# An antibody Fv against a Xanthomonadales nucleotide pyrophosphohydrolase

The starting design is an antibody Fv modelled against several helices and a connecting loop of a nucleotide pyrophosphohydrolase from Xanthomonadales. All structures and effects described here are model predictions, and none has been tested by experiment.

Target: MDFSDLEKSALQLNALYEQLETLRYGRVWTTQELALGFVGDVGDLAKLIQAEAGVRTIDDHKAKLGHELSDCLWSILVLANKCGIDLEAEFVKNTREIAAHVAGELEGQTSTG

Starting design: VH: QVQLQESGPGLVKPSETLSLTCTVSGFYIKRIYYHWVRQAPGKGLEWLGVIKMKVNVYYNTPFTSRLTISVDTSKNQFSLKLSSVTAADTAVYYCARVDVLLDVHWGQGTLVTVSS VL: EIVLTQSPDFQSVTPKEKVTITCRASQSVDNLLHWYQQKPDQSPKLLIKHASELVSGIPSRFSGSGSGTDFTLTINSLEAEDAATYYCQQLTIDTSTFGQGTKLEIK

Co-folded model of the target and the binder:
């Protein structure tokens, strides 16, 4: 399964949610509402990381951590799509640019004798 | 099996803040809508607001300046604060949980009296 | 702001009669209209969702119809236990409104 398969899965689930939201509640969640939900998920993820470190007690935190990471990934994939962003391309471009800069910094640290 | 329980003070003085908590037992799932509804003695049901996806909040228009609804997912609780109360805020307060399928669960309701 | 107006406010009825309660919305709510029953000192109980979908466990003597702005709850053969107050509700993702209620009493 590659990145595009994950994108398709996330978008298919979102399409099902949108059908049900329209039928039951008369409209779909807006991009802004989804973004706020993502912020809430990030907050919960942070609490679950504290539970992994033993700083906070949360029942069944390992399973919840997996679910929360999956929810965060889902949100990013759906938001990118709604904003018209090719996320795979942006990720590859950004990581290549950062890696080149860091590699350049490391070469600048090496003195030629 | 989902169960909801309201808790908080039954008596609040005028001009103070009414504060209630709803504890939700059972399963917590995404795409859940948590509502507060009240009913003044002898009167009809009045919707106060909804919180969904942890931080998305919508209030009934007359309450937008006085009402705060929030959630604590780690405790399976959501809360209501209503500031600057008067005798008109005396009511039975209900919390309710509505899921994506429009299955609804109500709390038992708690009477809050606003009196000197 | 959507206003739901129920009619009648009160009705005194004889058992076995057919009872009709109406709900009029100030603007279209499509089929996002639900009906509740509330008995004294109890939480509301959902009867009908989406104008006409009977909730599991609710007696078949209850039915709902309508769309847009005009909605009807019908009790086809009233039982004594149906004495209660009935509310229509509009519910969307970000708002809800209740009608003022219709109280049914048994003669």
């Amino acid at each position: 399964m590659d990145f595009s398969d994950l994108e398709k899965s996330a978008l298919q689930l979102n399409a099902l949610y949108e059908q049900l939201e329209t039928l039951r509640y008369g409209r779909v969640w807006t991009t802004q509402e989804l973004a706020l939900g993502f912020v809430g998920d990030v907050g919960d993820l942070a609490k679950l990381i504290q539970a992994e470190a033993g700083v906070r007690t949360i029942d069944d935190h390992k399973a919840k951590l997996g679910h929360e990471l999956s929810d965060c990934l889902w949100s990013i994939l759906v938001l990118a799509n709604k904003c018209g962003i090719d996320l795979e391309a942006e990720f590859v471009k950004n990581t290549r640019e950062i890696a080149a800069h860091v590699a350049g910094e490391l070469e600048g640290q090496t003195s030629t004798g | 099996q989902v169960q909801l329980q309201e808790s908080g003070p039954g008596l609040v003085k005028p001009s103070e803040t009414l504060s209630l908590t709803c504890t939700v037992s059972g399963f917590y799932i995404k795409r859940i809508y948590y509502h507060w509804v009240r009913q003044a003695p002898g009167k009809g049901l009045e919707w106060l607001g909804v919180i969904k996806m942890k931080v998305n909040v919508y209030y009934n228009t007359p309450f937008t300046s006085r009402l705060t609804i929030s959630v604590d997912t780690s405790k399976n609780q959501f809360s209501l604060k209503l500031s600057s109360v008067t005798a008109a805020d005396t009511a039975v307060y209900y919390c309710a949980r509505v899921d994506v399928l429009l299955d609804v669960h109500w709390g038992q309701g708690t009477l809050v009296t606003v009196s000197s | 702001e959507i206003v739901l107006t129920q009619s009648p406010d009160f009705q005194s009825v004889t058992p076995k009669e057919k009872v009709t309660i109406t709900c009029r919305a100030s603007q279209s709510v499509d089929n996002l209209l639900h009906w509740y029953q509330q008995k004294p000192d109890q939480s509301p109980k959902l009867l009908i969702k989406h104008a006409s979908e009977l909730v599991s466990g609710i007696p078949s003597r209850f039915s709902g119809s309508g769309s847009g702005t005009d909605f009807t709850l019908t009790i086809n053969s009233l039982e004594a236990e149906d004495a209660a107050t009935y509310y229509c509700q509009q519910l969307t993702i970000d708002t809800s409104t209740f009608g003022q209620g219709t109280k049914l009493e048994i003669k």

Numbering is sequential along each chain. Binder residues are marked heavy or light, and unmarked residues belong to the target.

The heavy chain meets an acidic surface with basic side chains: heavy K30 pairs with target D41 and D71, heavy R31 with E21, heavy K52 with E33, and heavy K54 with D41, D44 and E68. Nearby, target Y25 and W29 offer aromatic surfaces for packing. The light chain gathers around target R24, Y25 and R27, where a helix gives way to the loop. Each variant is made from, and compared with, the incumbent, meaning the best design so far.

## Light H50E

Light H50E, in CDR-L2, is predicted to bind far more weakly than the starting design, which stays in place. The histidine lies against target R24 and hydrogen-bonds to its backbone, whereas the glutamate variant cannot be docked reliably. Although its charge complements arginine, glutamate lacks a ring and cannot normally donate a hydrogen bond, which may explain the loss.

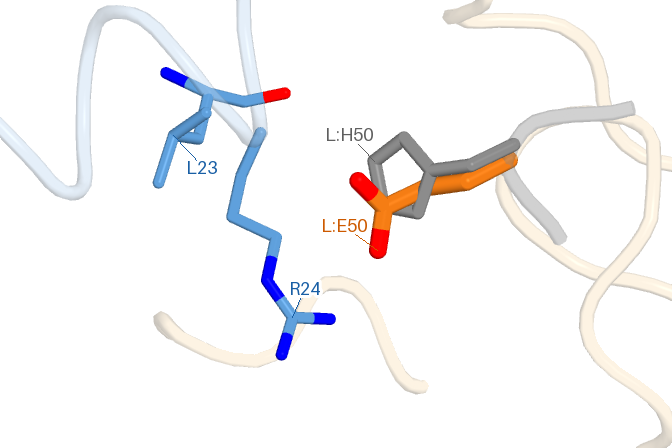
Light H50E is overlaid on the earlier pose near target L23 and R24, with the old side chain gray, the new one orange and target residues blue. The close-ups each come from a single predicted structure, whose polar contacts are dashed; the discussion ignores those that don't recur across predictions.

## Heavy L101G

In CDR-H3, heavy L101G is computed to be favorable and gives a new incumbent. The leucine's packing against target L20 is exchanged for a hydrogen bond from the glycine backbone to R24. Removing the side chain plausibly lets the loop settle closer to the helix.

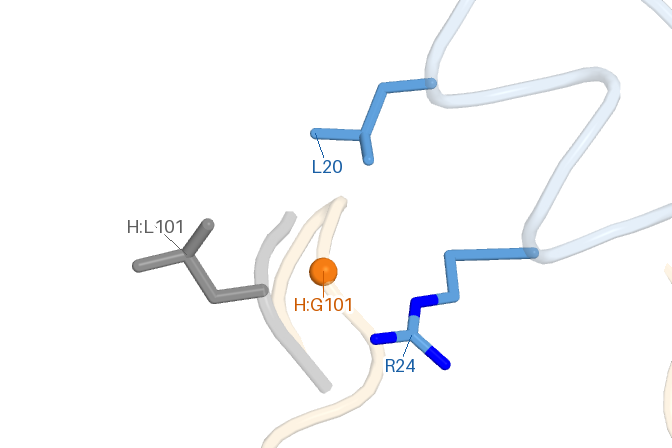
Heavy L101G is shown with target L20 and R24.

## Heavy M53I and light E53W

Heavy M53I in CDR-H2, combined with light E53W in CDR-L2, underperforms severely in silico, and neither is kept. In the incumbent, the methionine rests on target W29 and G37, and the glutamate forms a salt bridge with R24. The variant has no dependable pose, so the cost could lie in the branched isoleucine, the lost charge pair or the bulky tryptophan.

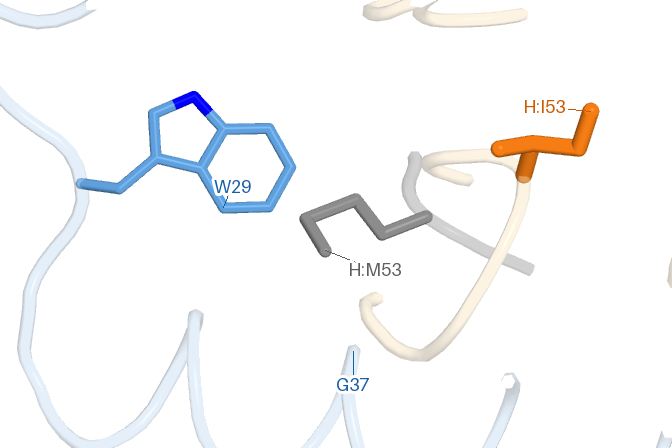
Heavy M53I is overlaid on the earlier pose beside target W29 and G37.

## Heavy L102F and light I93L

The variant carrying heavy L102F in CDR-H3 and light I93L in CDR-L3 is expected to be a stronger binder and becomes the incumbent. Phenylalanine covers target R24 and Y25, as the leucine before it does, and a flat ring may suit those planar groups better. Light L93 retains contact with Y25, R27 and V28 but releases W29.

Elsewhere, heavy N56 reaches target W29, heavy V98 reaches Y25 and heavy V100 reaches E21, while heavy G101 loses its bond to R24. Neither edit can be credited alone.

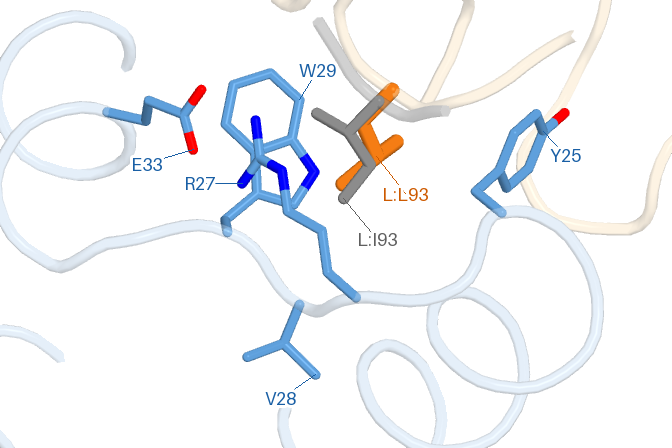
Light I93L is shown among target Y25, R27, V28, W29 and E33.

## Light L93Y

Light L93Y is inferior by the score, so leucine remains. The tyrosine keeps target Y25 and R27, trades V28 for W29 and E33, and adds hydrogen bonds to W29 and, backbone to backbone, Y25. These richer contacts do not explain the result, although accommodating a larger, partly polar ring may carry a cost.

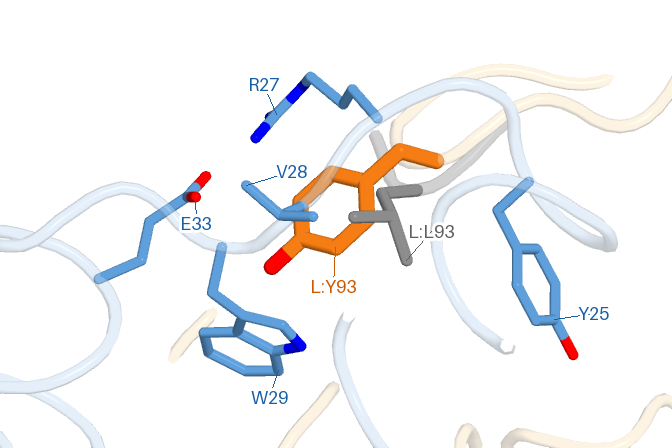
Light L93Y appears with target Y25, R27, V28, W29 and E33.

## Heavy V100M and light E53W

Together, heavy V100M in CDR-H3 and light E53W are computed to be unfavorable and are set aside. Methionine preserves the valine's packing on target Y17 and L20 but not on E21. Tryptophan gives up the salt bridge to R24 and finds no lasting partner. Target R24 also loses its packing with heavy F102 and a hydrogen bond with light H50, suggesting that a looser hold on this arginine contributes.

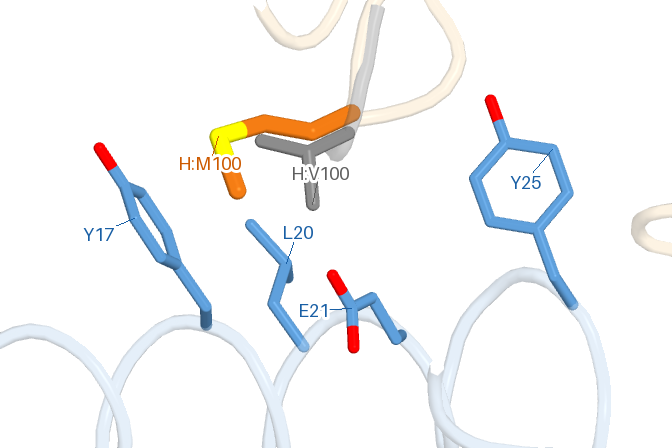
Heavy V100M is drawn with target Y17, L20, E21 and Y25.

## Heavy Y33S

With heavy Y33S in CDR-H1, the design is predicted to bind more weakly, and the incumbent stands. The tyrosine spans target Y25 and W29, while serine makes no persistent contact. Light L93 picks up W29, and heavy V100 leaves E21. The lost aromatic packing is the likeliest cause.

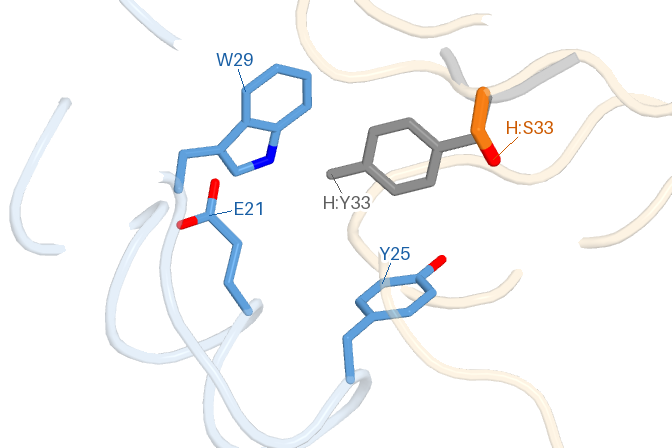
Heavy Y33S is shown near target E21, Y25 and W29.

## Heavy N56Y and heavy F102P

Pairing heavy N56Y in CDR-H2 with heavy F102P is expected to give a much weaker binder, and both edits are dropped. The asparagine touches target W29, E33 and L36 and bonds to the E33 backbone, while the phenylalanine covers R24 and Y25. No trustworthy pose emerges for the variant. Tyrosine might crowd the helix, and proline might distort CDR-H3, but their effects cannot be separated.

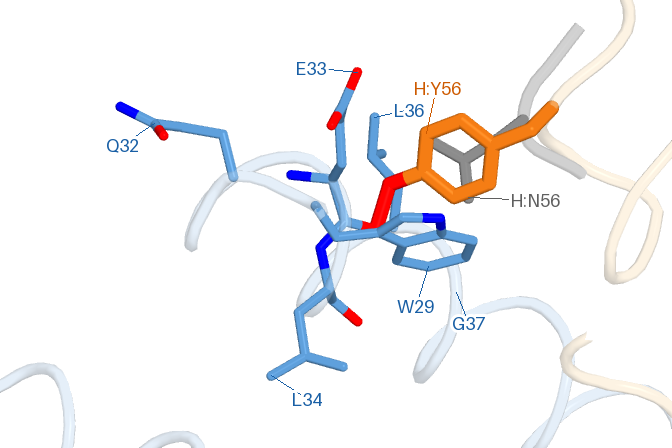
Heavy N56Y is shown with target residues including W29, E33 and L36.

## Light H50Y

Light H50Y underperforms by a wide margin in silico and is not retained. Tyrosine still lies against target R24 and bonds to its backbone, but lacks the additional hydrogen bond to R24 that histidine makes in the incumbent. Heavy F102 also loses R24, and heavy V100 loses E21. Taken with light H50E, this suggests that the site depends on histidine's particular size and bonding geometry.

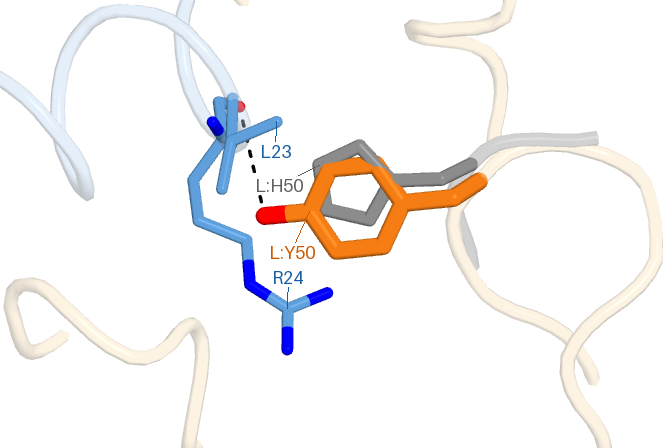
Light H50Y appears beside target L23 and R24.

## Heavy M53D

The heavy M53D variant is predicted to bind more tightly and takes over as the incumbent. Aspartate stays against target W29 but no longer reaches G37. Heavy N56 also loses W29, and heavy V100 loses E21, so the contacts do not account for the gain. One possibility is that an acidic residue between heavy K52 and heavy K54 steadies this basic loop.

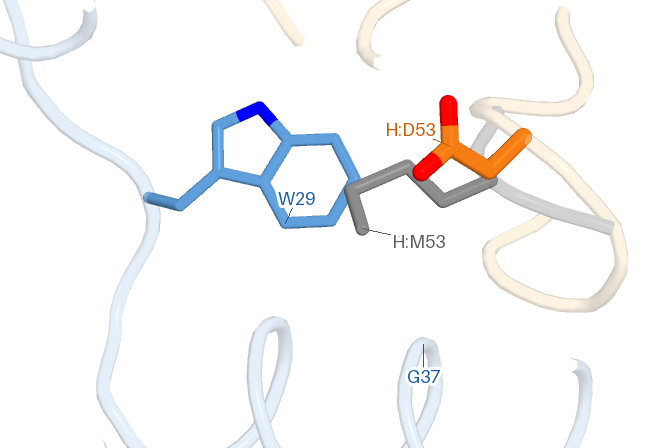
Heavy M53D is drawn with target W29 and G37.

## Heavy I29G and heavy V57T

The combination of heavy I29G in CDR-H1 and heavy V57T in CDR-H2 is superior by the score, and both are carried forward. Neither position touches the target consistently, before or after, but heavy Y33 gains a hydrogen bond to target W29. The benefit is probably indirect, through loop shape, and cannot be assigned to either edit.

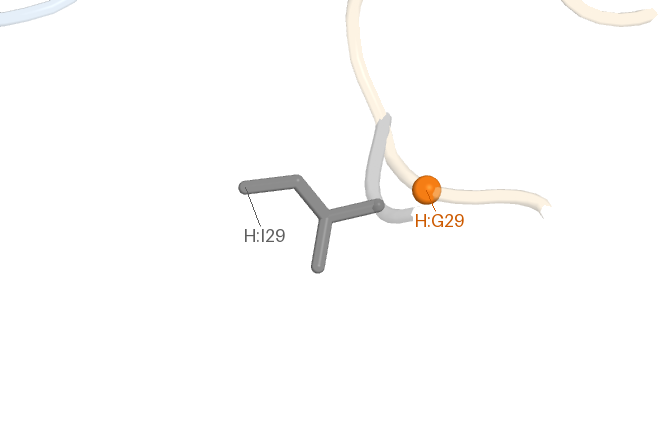
Heavy I29G is shown with no target residue near enough to draw.

## Heavy R31L and heavy D53I

Heavy R31L in CDR-H1, together with heavy D53I, is computed to be highly unfavorable, leaving the incumbent unchanged. Arginine lies against target Y17 and W29 and pairs with E21. Leucine touches Y17 and E21 and bonds to R24 through its backbone, but cannot form the salt bridge. Isoleucine keeps W29 and adds G37.

Heavy Y33 exchanges its packing on W29 for a bond to E21, heavy Y58 gains packing on E33, and heavy V98 and heavy D99 both leave Y25. The lost charge pair and the disturbed contacts with the target's aromatic residues may both matter.

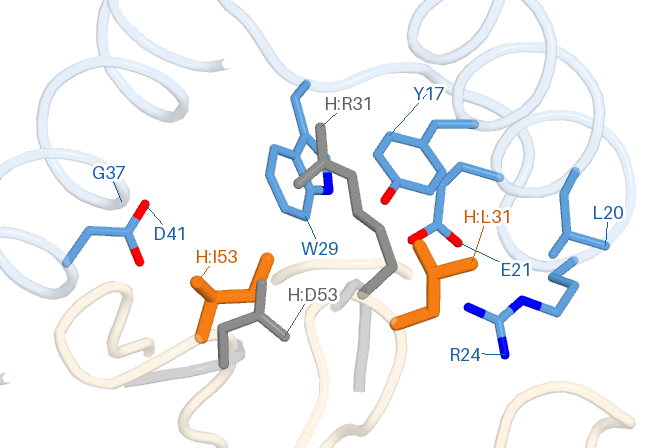
Heavy R31L and heavy D53I appear with target residues including Y17, E21, R24, W29 and G37.

## Heavy R31H and heavy K52N

Far weaker binding is predicted when heavy R31H accompanies heavy K52N in CDR-H2, and neither is adopted. The salt bridges to target E21 and E33 disappear and the pose shifts. Histidine now lies on W29 and G37 and bonds to D41, while asparagine leaves W29 and bonds to D44. Heavy Y33 loses its packing on W29, and heavy V98 and heavy D99 lose Y25. The original charge pairs may help hold the Fv in register.

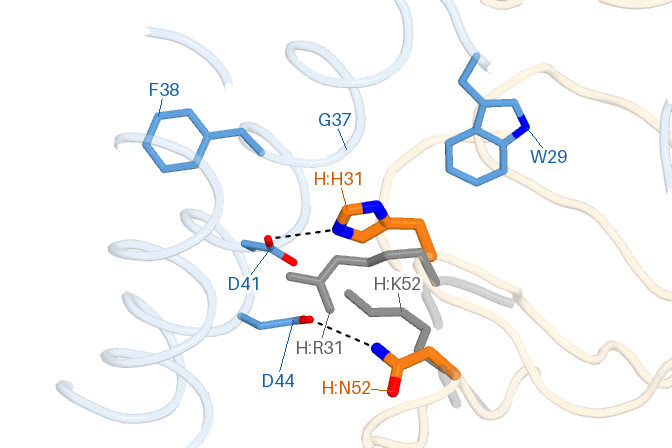
Heavy R31H and heavy K52N are shown near target W29, G37, D41 and D44, with the old binder laid onto the new pose.

## Heavy N56H

Heavy N56H underperforms in silico, so asparagine is kept. Histidine still contacts target E33 and L36 but misses the hydrogen bond to the E33 backbone. Heavy V100 gains Y17, while heavy V98 loses Y25. The compact amide appears better placed to reach the target's main chain than a ring does.

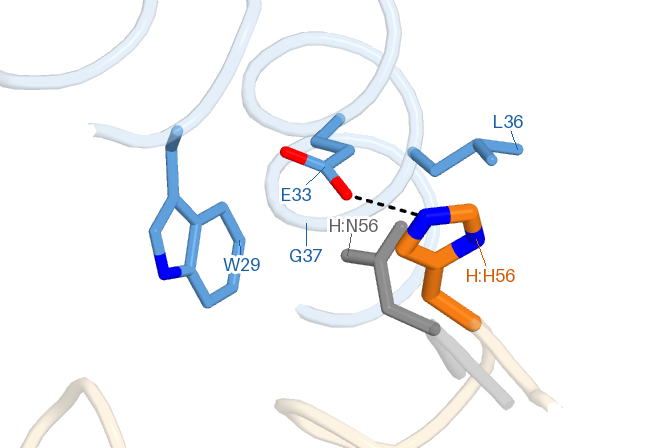
Heavy N56H is drawn with target W29, E33, L36 and G37.

## Heavy R31S and light D94E

Heavy R31S with light D94E, in CDR-L3, is markedly inferior by the score, and the incumbent holds. Serine retains target Y17 but loses W29 and the E21 salt bridge, whereas glutamate preserves the aspartate's pairing with R27. Again heavy V100 gains Y17 and heavy V98 loses Y25. The contacts point toward the missing arginine, though no variant isolates that change.

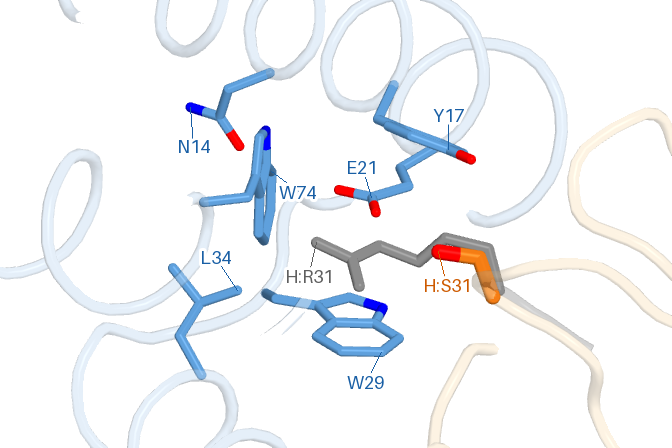
Heavy R31S appears with target residues including Y17, E21 and W29.

## The final design and what the predictions favor

The best design carries heavy I29G, M53D, V57T, L101G and L102F, together with light I93L. It is predicted to bind far more tightly than the start, and its interface is modelled with confidence.

Final design: VH: QVQLQESGPGLVKPSETLSLTCTVSGFYGKRIYYHWVRQAPGKGLEWLGVIKDKVNTYYNTPFTSRLTISVDTSKNQFSLKLSSVTAADTAVYYCARVDVGFDVHWGQGTLVTVSS VL: EIVLTQSPDFQSVTPKEKVTITCRASQSVDNLLHWYQQKPDQSPKLLIKHASELVSGIPSRFSGSGSGTDFTLTINSLEAEDAATYYCQQLTLDTSTFGQGTKLEIK

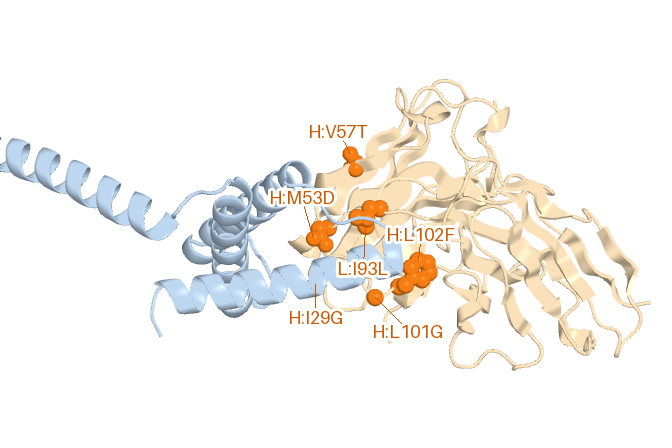
The final complex is shown with the target pale blue, the binder pale orange and the side chains that differ from the start as orange spheres.

The predictions favor long basic side chains facing the target's acidic helices. Heavy K30, R31, K52 and K54 all form salt bridges, although heavy K30 and heavy K54 are never varied, and the other two change only in paired edits. Around target Y25 and W29, the preferred design places aromatic rings at heavy 33 and 102 and a leucine at light 93.

The target's basic residues take polar partners: histidine at light 50 and glutamate at light 53 for R24, and aspartate at light 94 for R27. Compact residues are favored at several loop positions, namely asparagine at heavy 56 for the E33 backbone, aspartate at heavy 53 and glycine at heavy 101.

Single edits argue against glutamate or tyrosine at light 50, serine at heavy 33, histidine at heavy 56 and tyrosine at light 93. Paired edits argue, less conclusively, against removing heavy R31, and against isoleucine at heavy 53, tryptophan at light 53 and proline at heavy 102. On this surface, the predictions favor preserving well-placed charge pairs, hydrogen bonds and aromatic packing over simply adding contacts.